Q: The target is the epsilon chain of DNA polymerase III from Salinibacter, or possibly one domain of it: MRPVPRSRPKTRPAAGRGRHARLRSRLDRTPPINHPCSAMDVFLDTETTGSGPQDAVIELGVVAAQGEVLLHTLVAPLAPVTRGARRVHGITDEELADAPPFPTVADRLDTVLADAECVWTFGPTYDRRMLLQTAALAECPETHRRIQDSTWRDLQPDATRVLGDAERVALTDAAKRLDVSIPTEGHHHRALYDAKLARRVWTSVRRPASG

The starting design is a 69-residue minibinder: EEEDDLMVFALLIGLAMQALEAGSDRRVRYFYELAMELPPSAAEAYERDPENARKVEAVRAYKERIERQ

This is the structural model for those sequences.
Amino acid sequence: MRPVPRSRPKTRPAAGRGRHARLRSRLDRTPPINHPCSAMDVFLDTETTGSGPQDAVIELGVVAAQGEVLLHTLVAPLAPVTRGARRVHGITDEELADAPPFPTVADRLDTVLADAECVWTFGPTYDRRMLLQTAALAECPETHRRIQDSTWRDLQPDATRVLGDAERVALTDAAKRLDVSIPTEGHHHRALYDAKLARRVWTSVRRPASG
Amino acid sequence: EEEDDLMVFALLIGLAMQALEAGSDRRVRYFYELAMELPPSAAEAYERDPENARKVEAVRAYKERIERQ
Repeated sequence: MRPVPRSRPKTRPAAGRGRHARLRSRLDRTPPINHPCSAMDVFLDTETTGSGPQDAVIELGVVAAQGEVLLHTLVAPLAPVTRGARRVHGITDEELADAPPFPTVADRLDTVLADAECVWTFGPTYDRRMLLQTAALAECPETHRRIQDSTWRDLQPDATRVLGDAERVALTDAAKRLDVSIPTEGHHHRALYDAKLARRVWTSVRRPASG
Repeated sequence: EEEDDLMVFALLIGLAMQALEAGSDRRVRYFYELAMELPPSAAEAYERDPENARKVEAVRAYKERIERQ
């Protein structure tokens, strides 16, 4: 009894599968909803002085795909903190008084970004823009280039689609509806907390429900 | 996105102009080089305003003069 042959039993070339798989994996870094988890992906969030063209980062949080905190720091402000921004994150001038300057933070950020496959954020690439602005204002061109050359992905459209929403879903709403909330002491809108929350949302939306 | 790249481009050209006025050849060079490394659509959007196009040309001309020394 002869098994029914597959329509193309030798359709995959064996040669180059190892090298081509790595190259194709890098070329496939544009994320569909079912993009494979990469152990080298990171989740990044910032708090800023404001969202304008002269504003800069004052808090940075970066979490690995496995949940490790790779970087969490305040950053000395390069612009006054706007009233609107302070209302969101609550970071005070007293907390910022002894924060390290961006060039010091940039050394640590360079290391994290050099090892990252993708940098995930929740929301449009405002964190990318704010980091580029901060690196420019702080005169850190090497870090500016590394930020620009990194692969940035926005998780918000994926979460919105998975939840079936017509409009962009907020991070805390997505986490609540996906049942991946983190217990809080009222620290929502802080960079590390939000980066941790984004990672948990990402894990949930990239794995279809098995059952 | 395109708006974000435009905002960063605008900042870098502004910083390059400030450096030009201060006579800092090193800072003019690297702010301009960073600006030109952004996607070309950022420069195209910025330069649609003739005043902005004049700023980019002023920085470019200055940089070329220093490099031809």

Where do they meet?

A: The binder's first helix lies against target P53 and a helical stretch from R128 to L137. Its second helix meets target E139, P141, H144, R145 and Q148. All structures and binding outcomes here are predictions, with no experimental measurements behind them.

Q: After the binder substitution E67M, does it attach better than before?

A: No, it is predicted to attach about as before. Position 67, in the fourth helix, makes no lasting target contact as either glutamate or methionine. The starting design stays.

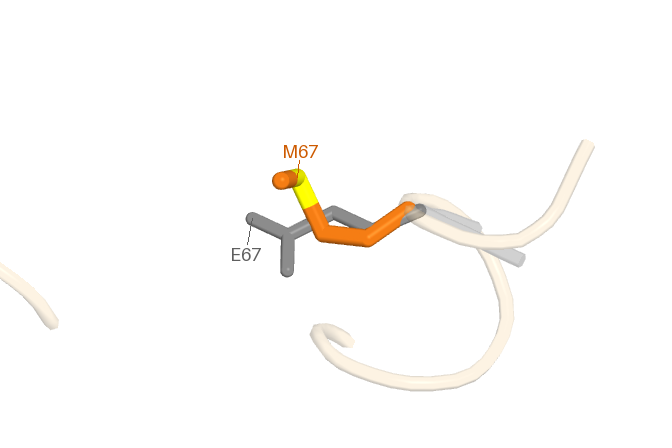
E67M, with the old binder overlaid on the new pose and no target residue near enough to draw; close-ups show old side chains gray, new ones orange and target residues blue. Dashes in these pictures mark polar contacts in a single prediction; the text follows the consensus of the predictions, so the two can differ.

Q: Is the V8Q mutant the better binder?

A: No, it is predicted to be far worse. V8, in the first helix, rests against target L132, while the mutant has no reliable placement on the target. A longer, polar glutamine probably suits that hydrophobic spot poorly. V8 stays.

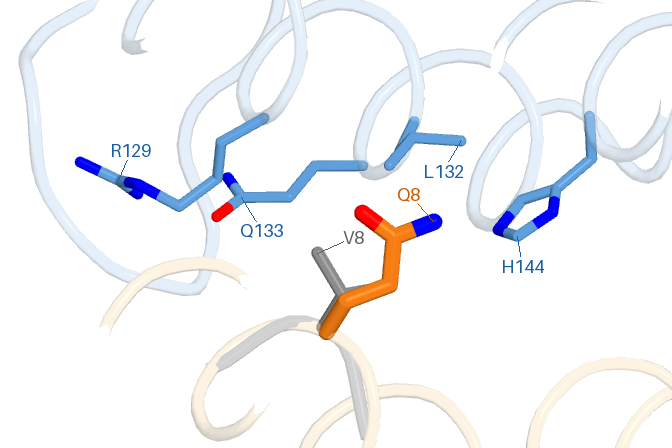
V8Q overlaid on the earlier pose, with target R129, L132, Q133 and H144.

Q: What verdict would you give F31D?

A: Strongly unfavourable; predicted binding drops sharply, and no dependable pose emerges. F31, in the second helix, lies against target E139. Aspartate removes the broad ring and would put a negative charge beside another, either of which could explain the loss. F31 stays.

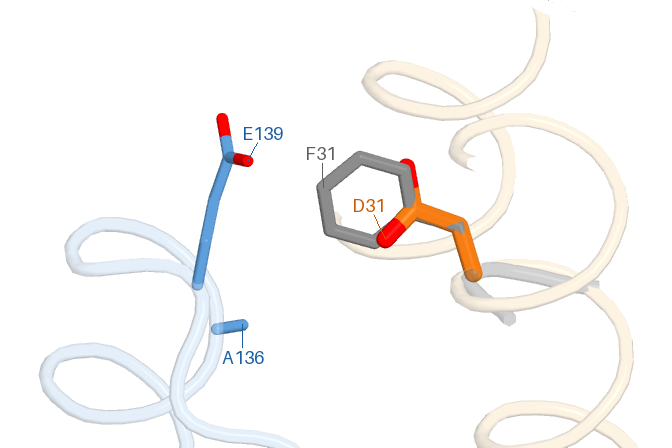
F31D overlaid on the earlier pose, with target A136 and E139.

Q: Do E1M, L38F and E67M together make the association less stable?

A: No, it is predicted to become more stable. At the binder's tip, residue 1 trades a backbone hydrogen bond to target T125 for packing against R128. In the loop after the second helix, L38 only grazed target Q148, whereas F38 lies against both H144 and Q148. Binder L15 also gains contact with target L137, while binder E33 loses its salt bridge to R145.

M67 remains out of contact and was neutral alone, so the gain probably comes from M1, F38 or both covering more surface. This mutant, with all three substitutions, becomes the best design so far.

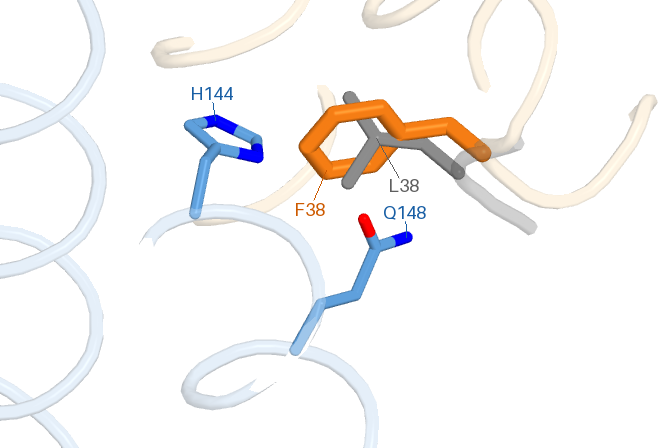
L38F with target H144 and Q148.

Q: How does binding shift, if at all, with M1Q, L12V and E37Q?

A: It shifts far downward in the prediction. Q1 still rests on target R128, and V12, in the first helix, brushes A136 but no longer H144. Q37, in the second helix, keeps its packing on target R145 and gains a hydrogen bond to H144, but loses the R145 salt bridge and a backbone hydrogen bond to Q148. Those losses may contribute, though no single substitution can be blamed. None is kept.

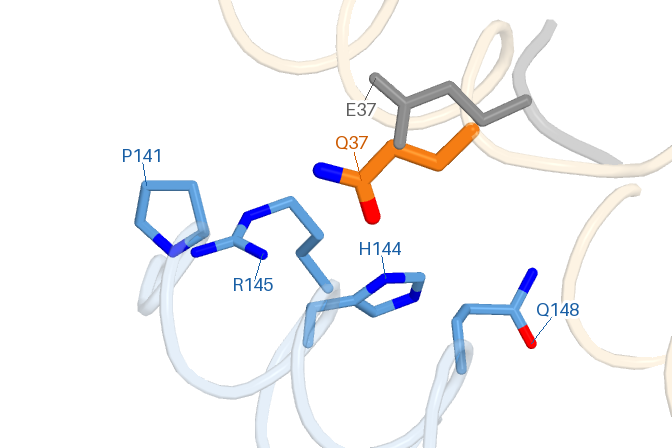
E37Q with target P141, H144, R145 and Q148.

Q: Does the binder attach better after I66L?

A: No, predicted attachment is about the same. Neither isomer keeps contact with the target from this fourth-helix position. Binder M1 picks up contact with target T125, without apparent benefit, and I66 stays.

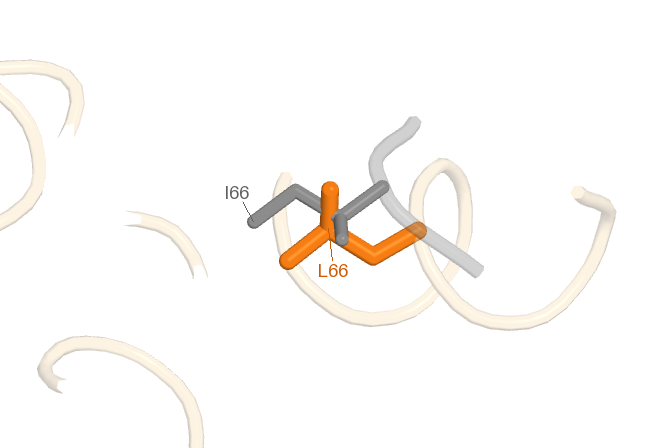
I66L, with no target residue near enough to draw.

Q: Is the mutant with E33T, E37D and F38S the better binder?

A: No, it is predicted to be worse. Binder residue 33 only skims target R145 either way. The shorter D37 keeps the R145 salt bridge and the backbone bond to Q148 but stops packing against R145. S38 just grazes Q148, where phenylalanine covered it and H144. Although M1 gains contact with target T125, the smaller side chains plausibly bury too little surface. All three are dropped.

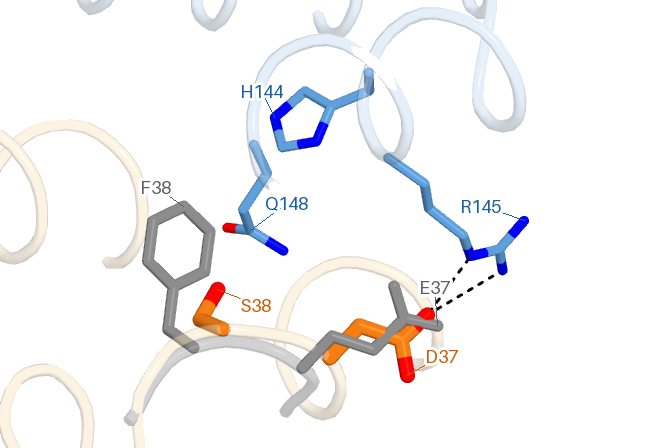
E37D and F38S with target H144, R145 and Q148.

Q: What is your verdict on D4Q, L11Y and L12Q?

A: Strongly unfavourable; predicted binding falls steeply, with no trustworthy pose. All three sit in the first helix. D4 has a hydrogen bond to target T125 and a salt bridge to R129, L11 rests on Q133, and L12 lightly touches A136 and H144. Removing the charge, crowding position 11 or making the helix face more polar could each hurt. None is kept.

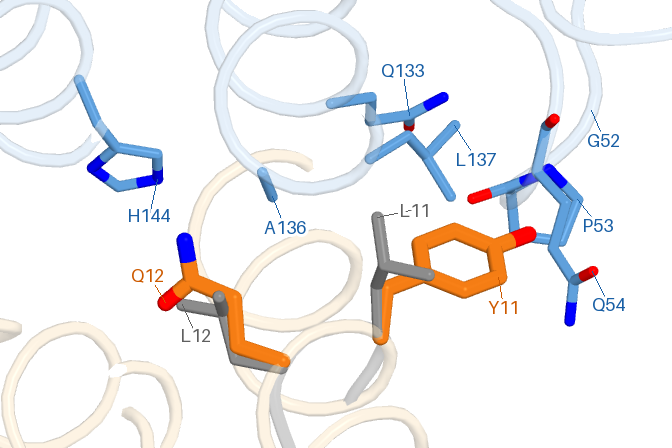
L11Y and L12Q overlaid on the earlier pose, with target residues including P53, Q133, A136, L137 and H144.

Q: Does D5N make the association less stable?

A: No, predicted stability is about the same. This first-helix residue exchanges its salt bridge with target R128 for a hydrogen bond. Binder D4 also loses its salt bridge to target R129, and binder E37 its packing on R145. A neutral polar partner seems enough for R128, but D5 stays.

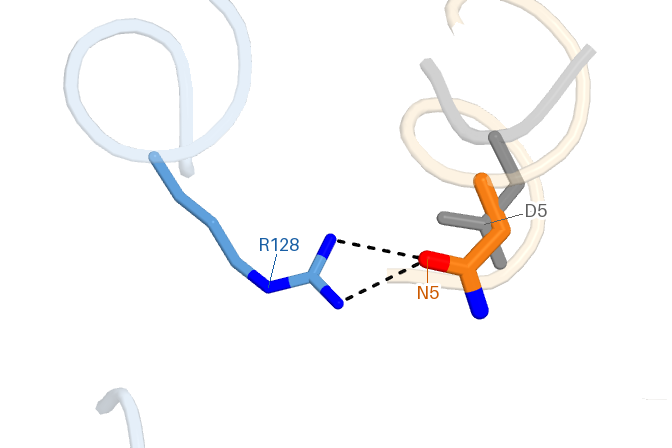
D5N with target R128.

Q: Which way, if any, does binding shift with L11W, R27H and L34Y?

A: Far downward, by prediction, and the mutant cannot be placed with confidence. In the best design so far, L11 meets target Q133, while on the second helix R27 forms a salt bridge with E139 and L34 nestles against P141, H144 and R145. Histidine is shorter than arginine and mostly uncharged, and the two large rings may not fit where leucines did. These effects cannot be separated, and all three are dropped.

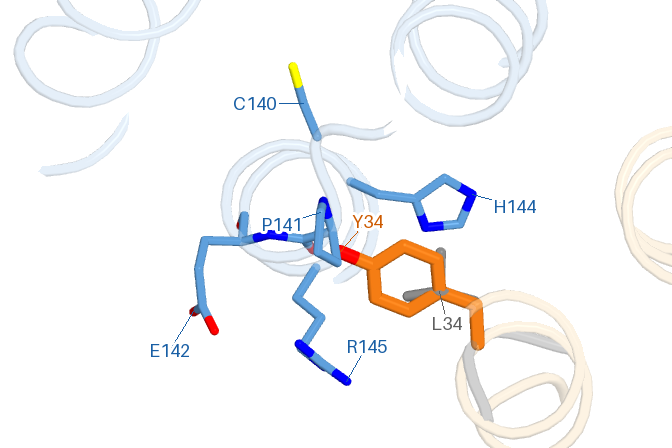
L34Y overlaid on the earlier pose, with target residues including P141, H144 and R145.

Q: After E37R, does the binder attach better?

A: Yes, it is predicted to attach better. Arginine gives up the salt bridge with target R145 and sits close to that like charge, but keeps the packing there and the backbone bond to Q148. It also forms a new salt bridge with target D149, and binder Y30 gains a hydrogen bond to E139. Reaching D149 with a long, positive side chain apparently outweighs the repulsion. This is now the best design so far.

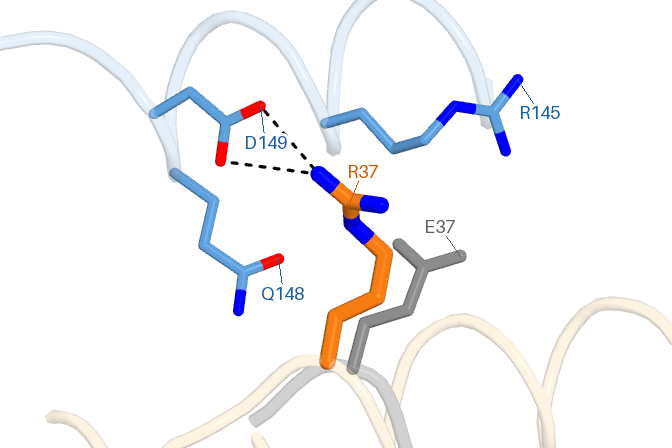
E37R with target R145, Q148 and D149.

Q: With R37 in place, is the I66L mutant the better binder?

A: No, it is predicted to be comparable. Position 66 still has no lasting contact with the target, so isoleucine stays.

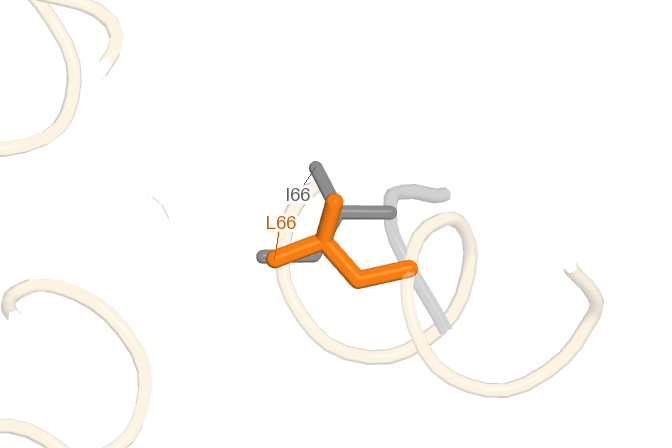
I66L, again without a target residue close enough to draw.

Q: What verdict does Y30M get?

A: Favourable; predicted binding goes up. In the second helix, methionine loses tyrosine's hydrogen bond to target E139 but still lies against E139 and P141. Binder R37 also changes, replacing its backbone bond to target Q148 with a side-chain one and easing away from R145's charge. A flexible nonpolar chain may let the helix settle better, though the contacts do not establish that. This mutant becomes the best design so far.

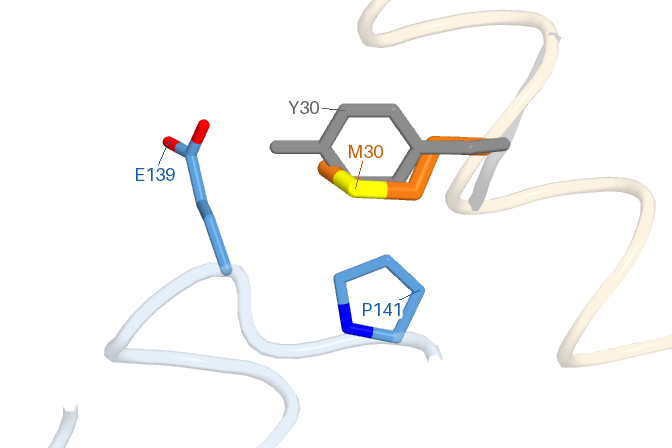
Y30M with target E139 and P141.

Q: Do M1K, L11W and F38Q make the association less stable?

A: Yes, it is predicted to be much less stable. K1 loses contact with target R128, perhaps through charge repulsion. Q38 hydrogen-bonds to target Q148 but lacks the ring's packing there and on H144. W11 keeps target Q133, leaves L137 and reaches P53 and R129. Meanwhile binder M7 loses P53, binder F31 moves from E139 to A136, and R37 reverts to its backbone bond with Q148. Tryptophan may be displacing its neighbours, but its share is uncertain. None is kept.

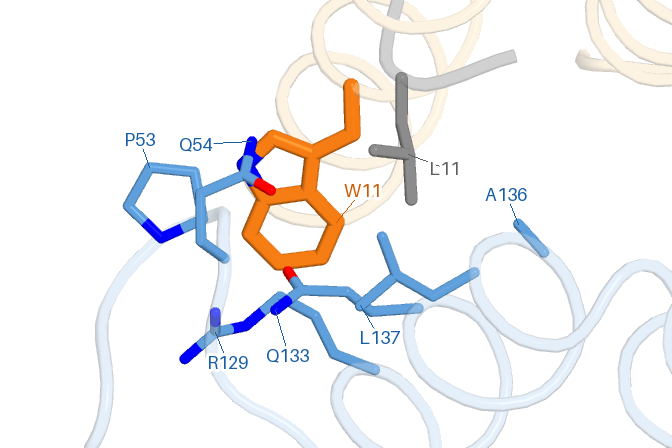
L11W with target P53, Q54, R129, Q133, A136 and L137.

Q: How does binding respond to V8T, M30F and L34Q?

A: The predicted shift is steeply downward, leaving no credible pose. Beforehand, V8 lies against target R129 and L132, M30 against E139 and P141, and L34 against P141 and H144. Threonine and glutamine bring polar groups into those packed spots, a plausible cost, while phenylalanine restores a rigid ring at 30. Blame cannot be divided, and all three are dropped.

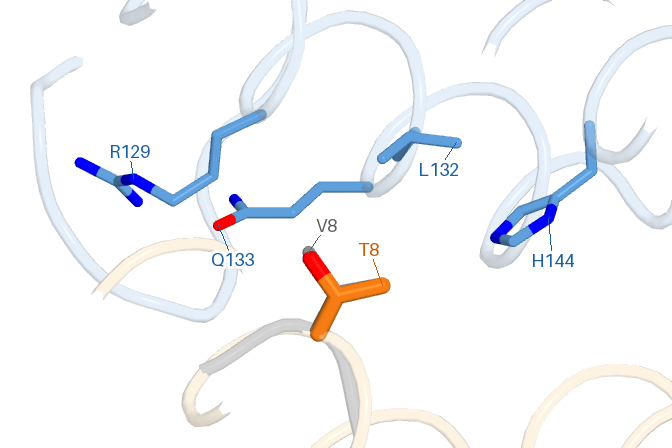
V8T overlaid on the earlier pose, with target R129, L132, Q133 and H144.

Q: Does the binder attach better after V8M, L11F and M30E?

A: No, it is predicted to attach far less well. M8 still meets target R129 and L132, and F11 still meets Q133 and L137. E30, however, loses the packing on target E139 and P141 and brings a negative charge near E139. Binder M7 loses target P53 and binder F31 loses E139, while R37 regains a backbone bond to Q148. Repulsion and extra bulk could both contribute. None is kept.

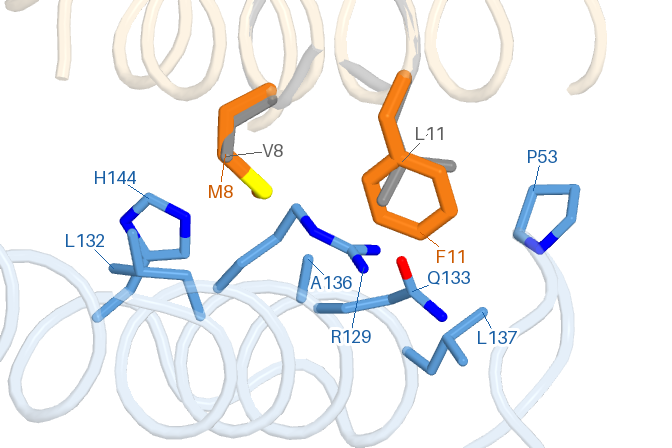
L11F and V8M, with the old binder overlaid on the new pose, near target residues including R129, L132, Q133 and L137.

Q: Which design is best overall?

A: The one carrying E1M, Y30M, E37R, L38F and E67M. It is predicted to bind far better than the start, with a confidently modelled interface: MEEDDLMVFALLIGLAMQALEAGSDRRVRMFYELAMRFPPSAAEAYERDPENARKVEAVRAYKERIMRQ

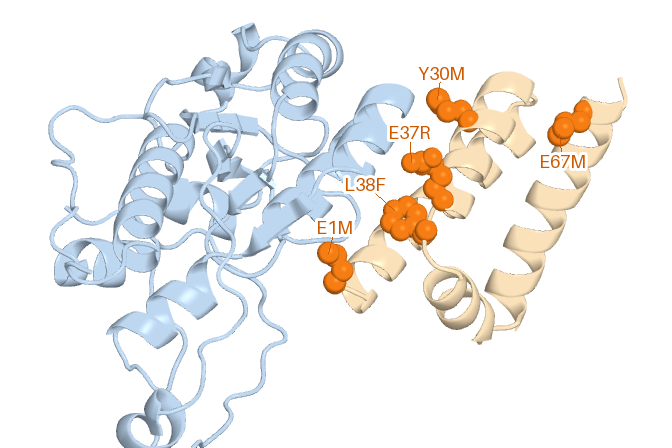
The final complex, with the target pale blue, the binder pale orange and side chains that differ from the start as orange spheres.

Q: What does this target want from a binder?

A: The predictions favour a nonpolar face on the first helix, with binder M7, V8, L11 and L15 covering target P53, R129, L132, Q133, A136 and L137. Beside it, binder D4 and D5 pair with target R129 and R128, though a neutral asparagine also serves at 5.

On the second helix, they favour binder R27, M30 and F31 around target E139, L34 against P141 and H144, and a long positive residue at 37 reaching D149. Binder F38 against target H144 and Q148, and M1 against R128, help as a pair whose separate contributions are unknown.

They disfavour glutamine at binder position 8 and aspartate at 31. On weaker evidence, from combined substitutions, avoid aromatic rings at 11, negative charge at 30, lysine at 1, tyrosine or glutamine at 34, and polar replacements at 38. The substitutions at 66 and 67, away from the interface, make little predicted difference.